Researcher: The target is an SMI1/KNR4 family protein from Paenibacillaceae, possibly a single domain of it. The site spans strands, loops and helices, and the binder is a helical minibinder of 88 residues.

Target sequence: MNIKAIYQLLRDHQITLAPGLSDKEVSQIESIYNIQFPPDLRELLQYVLPIGRSFPIWRDFSKSTMAAIRRQLDAPLEGILFDIEHNQFWHHSWGARPNHLEEAKKIACQEYLKVPPLIPVYGHRYIPSTPAEVGNPVLSVHQTDIIYYGSNLEEYFKIEYRLKAQSELDDAKIKYITFWSQLIEG

Starting binder: MRPGDSPEEEKEFLKKRKLKIVAKYKAEAEKDVKAGLVSAEDAKEFKEFLDEIAKKSLEEAKEYFLKHYEKFIELFIDAIDFLADVFK

Modeller: The structures and binding effects are all computed, not measured, and may be mistaken. Each step is compared with the template, the best design so far.

Researcher: What does I77P do in the binder's third helix?

Modeller: I77 only grazes target R53, and predicted affinity is about unchanged. Proline grazes the same residue, so there may be little contact to lose. The starting design stays the template.

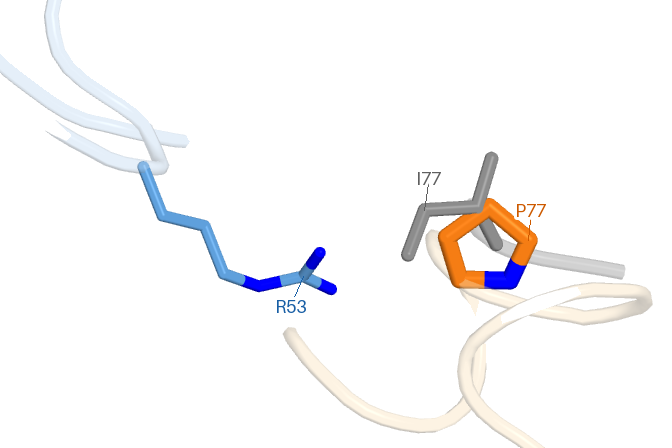
I77P near target R53, with the old side chain gray, the new one orange and target residues blue. Here and below, any dashes link polar atoms that lie close in one sampled model; only those that persist from model to model count as bonds in the text.

Researcher: And D85M, further along that helix?

Modeller: D85 forms a salt bridge with target R125 and rests against H142. Methionine comes out behind in the prediction. The variant cannot be placed reliably on the target, but losing the charge pair is a plausible cause.

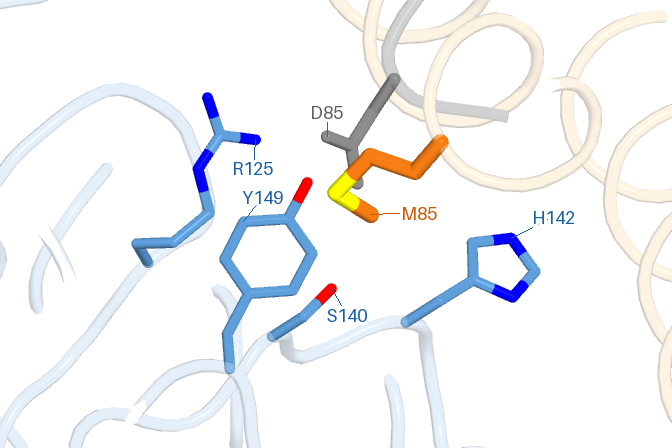
D85M with target R125, S140, H142 and Y149.

Researcher: What about A27S in the first helix?

Modeller: A27 lies against the ring of target F82. The calculation has no real preference here. Serine only brushes the ring, which suggests that this contact matters little.

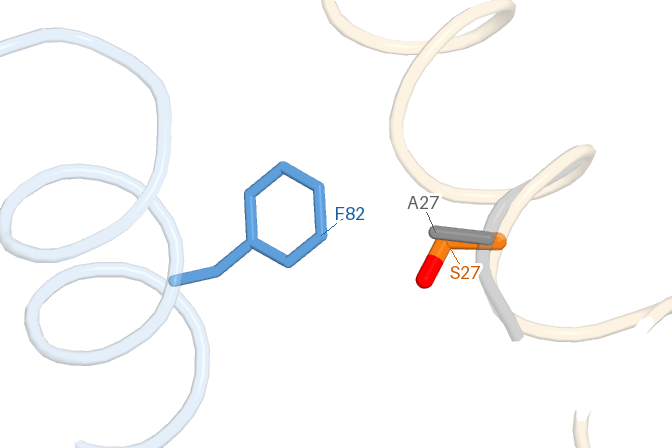
A27S beside target F82.

Researcher: How does D81A fare in the third helix?

Modeller: D81 pairs with the charge of target R53 and leans on H124. Predicted affinity decreases. There is no dependable bound structure to inspect, though alanine's inability to make polar contacts may be responsible.

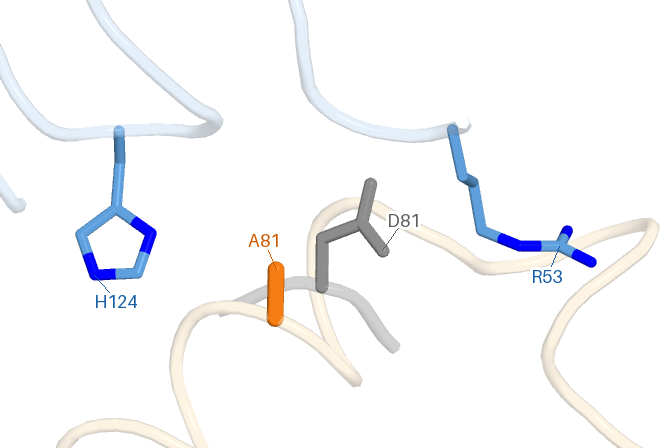
D81A with target R53 and H124.

Researcher: And its neighbour in the binder, F82A?

Modeller: Binder F82 sits against target H124 and H142. Predicted affinity increases greatly, and this variant becomes the template. Alanine keeps the contact with H124 but not H142. The bulky ring may have crowded these histidines, whereas a methyl group could let the helix settle.

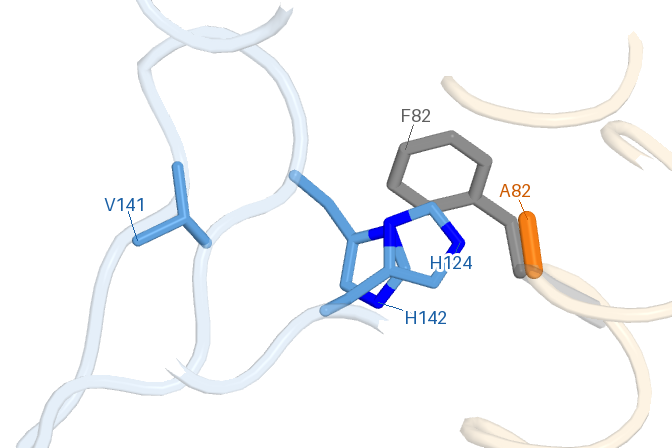
Binder F82A with target H124, V141 and H142.

Researcher: What happens with F13R in the first helix?

Modeller: In this template F13 touches target I147. The mutation is favored by the calculation and is carried forward with F82A. R13 makes a salt bridge to target D145, so complementary charge is the likely benefit. Other contacts shift too: binder R2 also pairs with D145, while binder R17 loses its hydrogen bond to target S140.

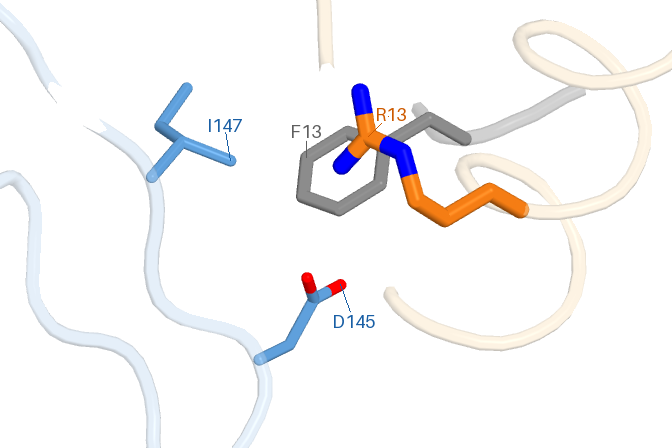
F13R with target D145 and I147.

Researcher: And E28H, later in that helix?

Modeller: E28 has no lasting contact with the target in this template. Histidine is disfavored by the calculation. It finds no regular partner either, so local contacts don't explain the result. Among the shifts elsewhere, binder R2 loses its bridge to target D145.

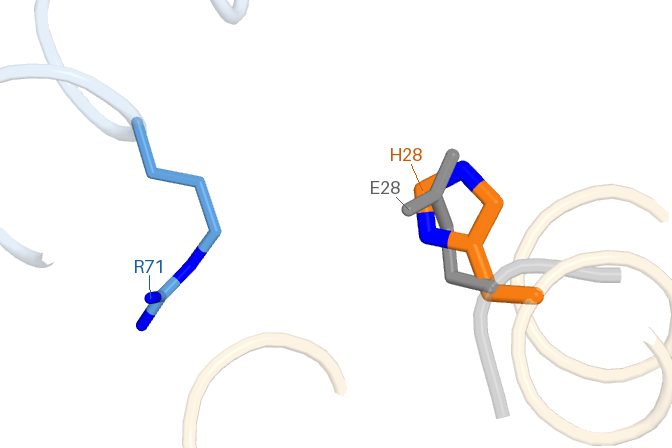
E28H near target R71.

Researcher: What does reversing a charge with R17D do?

Modeller: R17, in the first helix, lies against target D145 and forms a salt bridge with it. Predicted affinity decreases sharply. Aspartate touches target H142 and D145, putting negative charges side by side, and their repulsion probably outweighs the salt bridges gained elsewhere.

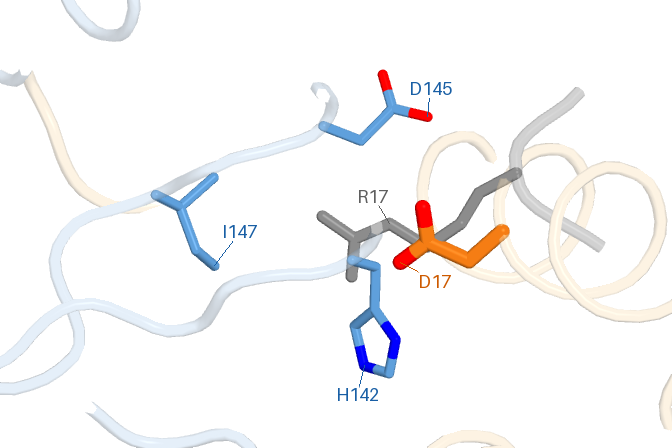
R17D with target H142, D145 and I147.

Researcher: How about I77E?

Modeller: I77 now rests against target R53. The variant comes out behind in the prediction. Yet glutamate keeps that contact and adds a salt bridge to R53, as does binder D81. The contacts leave this result unexplained, and they show that a new charge pair need not mean a better design.

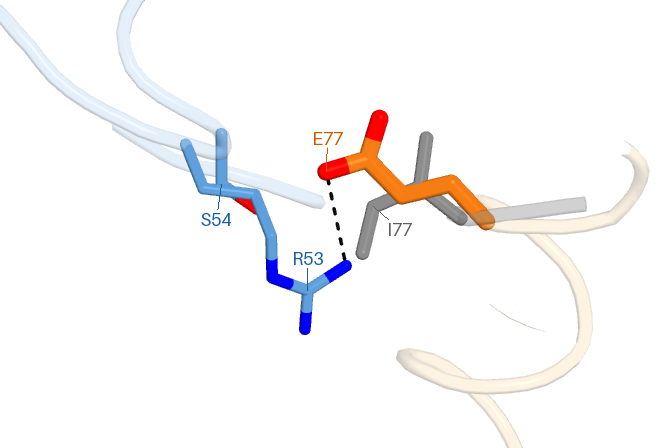
I77E with target R53 and S54.

Researcher: And D85N, which swaps an acid for its amide?

Modeller: D85 bridges to target R125 and both touches and hydrogen-bonds to H142. The calculation strongly disfavors the mutation. Asparagine hydrogen-bonds to target S140 and H142, but the salt bridge is gone, and binder D78 and A82 lose contact with target H124. Together with methionine, this suggests that the negative charge matters here and similar shape cannot replace it.

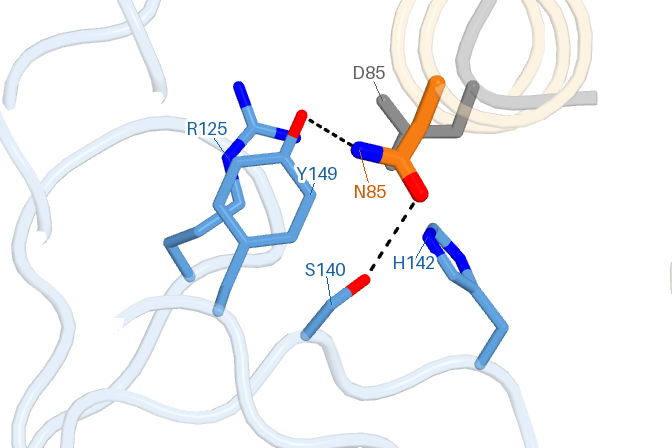
D85N with target R125, S140, H142 and Y149.

Researcher: What about R17L?

Modeller: R17 still has its close contact and salt bridge with target D145. Leucine comes out ahead in the prediction and joins F82A and F13R in the template. It nestles against target H142 and D145, while binder P3 gains contacts with target Y148, D171 and I184, and binder R2 loses its bridge to D145. With R13 already pairing with D145, nonpolar packing may serve position 17 better than another positive charge, and it avoids the repulsion expected from aspartate.

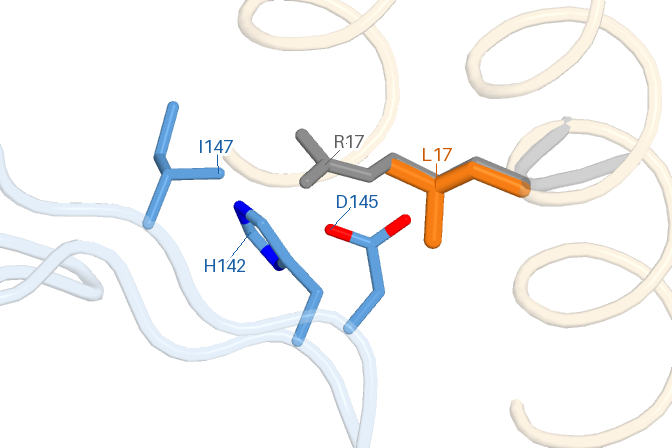
R17L with target H142, D145 and I147.

Researcher: How does D81T compare with that template?

Modeller: Here D81 hydrogen-bonds to target S54. Predicted affinity holds about level, so aspartate stays. Threonine hydrogen-bonds to target H124 instead. Given the alanine result on the starting design, this position may need a polar group more than a charge.

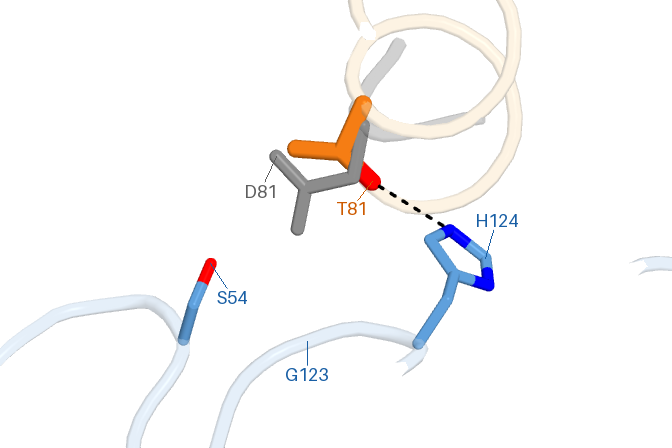
D81T with target S54, G123 and H124.

Researcher: And P3K, in the binder's opening loop?

Modeller: P3 lies against target Y148, D171 and I184. The prediction is roughly a tie, and proline remains. Of those contacts lysine keeps only D171, while binder R2 gains a hydrogen bond to the backbone of target I146. The loop may be flexible enough to trade contacts.

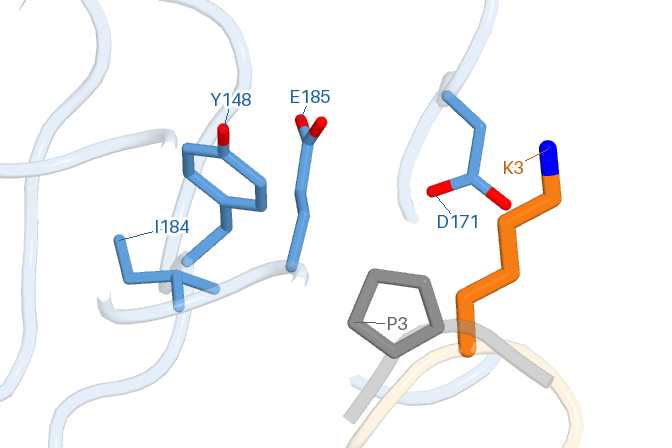
P3K with target Y148, D171, I184 and E185.

Researcher: What does K88E do at the binder's C-terminus?

Modeller: K88 bridges to target E160 and hydrogen-bonds to Y149, but lies near the like charge of R125. The calculation favors neither version, so lysine stays. Glutamate keeps the Y149 bond and pairs with R125, apparently exchanging one salt bridge for a comparable one.

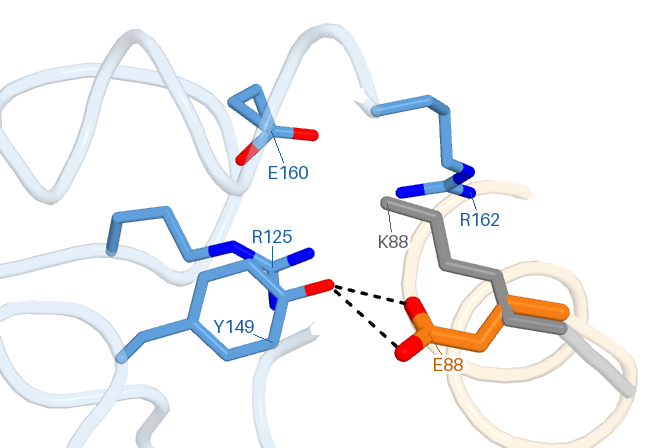
K88E with target R125, Y149, E160 and R162.

Researcher: What about A23Q in the first helix?

Modeller: A23 touches target F82. Predicted affinity barely moves, and the template is unchanged. Glutamine keeps that contact and hydrogen-bonds to target N87, while binder K88 loses its bond to target Y149. These changes may offset each other.

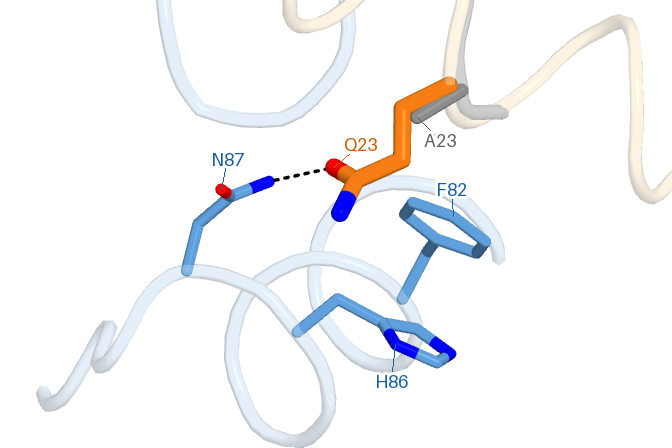
A23Q with target F82, H86 and N87.

Researcher: And L37F, in a binder loop?

Modeller: L37 just skims target R71. The variant comes out about even in the prediction and is not kept. Phenylalanine makes no persistent target contact, so this position is probably too peripheral to matter much.

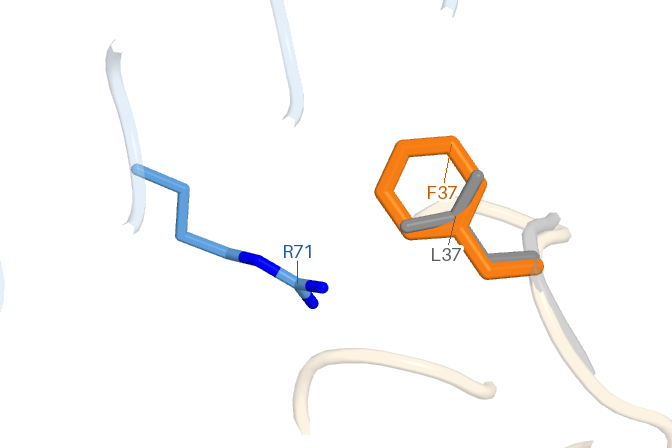
L37F near target R71.

Researcher: Which design is best overall?

Modeller: The one carrying F13R, R17L and F82A. It comes out far ahead of the start in the prediction, and its interface is modelled with confidence.

Final binder: MRPGDSPEEEKERLKKLKLKIVAKYKAEAEKDVKAGLVSAEDAKEFKEFLDEIAKKSLEEAKEYFLKHYEKFIELFIDAIDALADVFK

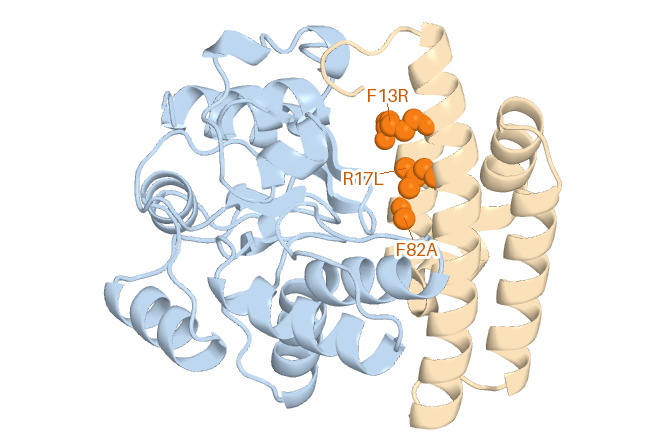
The whole final complex, with the target pale blue, the binder pale orange and the side chains that differ from the start as orange spheres.

Researcher: So what does this target want from a binder?

Modeller: The predictions favor an interface carried by the binder's first and third helices. On the first, they favor a positive side chain at 13 to pair with target D145, and a nonpolar one such as leucine at 17 against target H142 and D145. On the third, they favor a small residue at 82 beside target H124, aspartate at 85 for target R125 and H142, and a side chain at 81 that can hydrogen-bond.

They disfavor an acid at binder position 17, a bulky ring at 82, alanine at 81 and loss of the charge at 85. Glutamate at 77 and histidine at 28 also come out behind, for less clear reasons. Binder positions 3, 23, 27, 37 and 88 tolerate the mutations tried, with no predicted gain.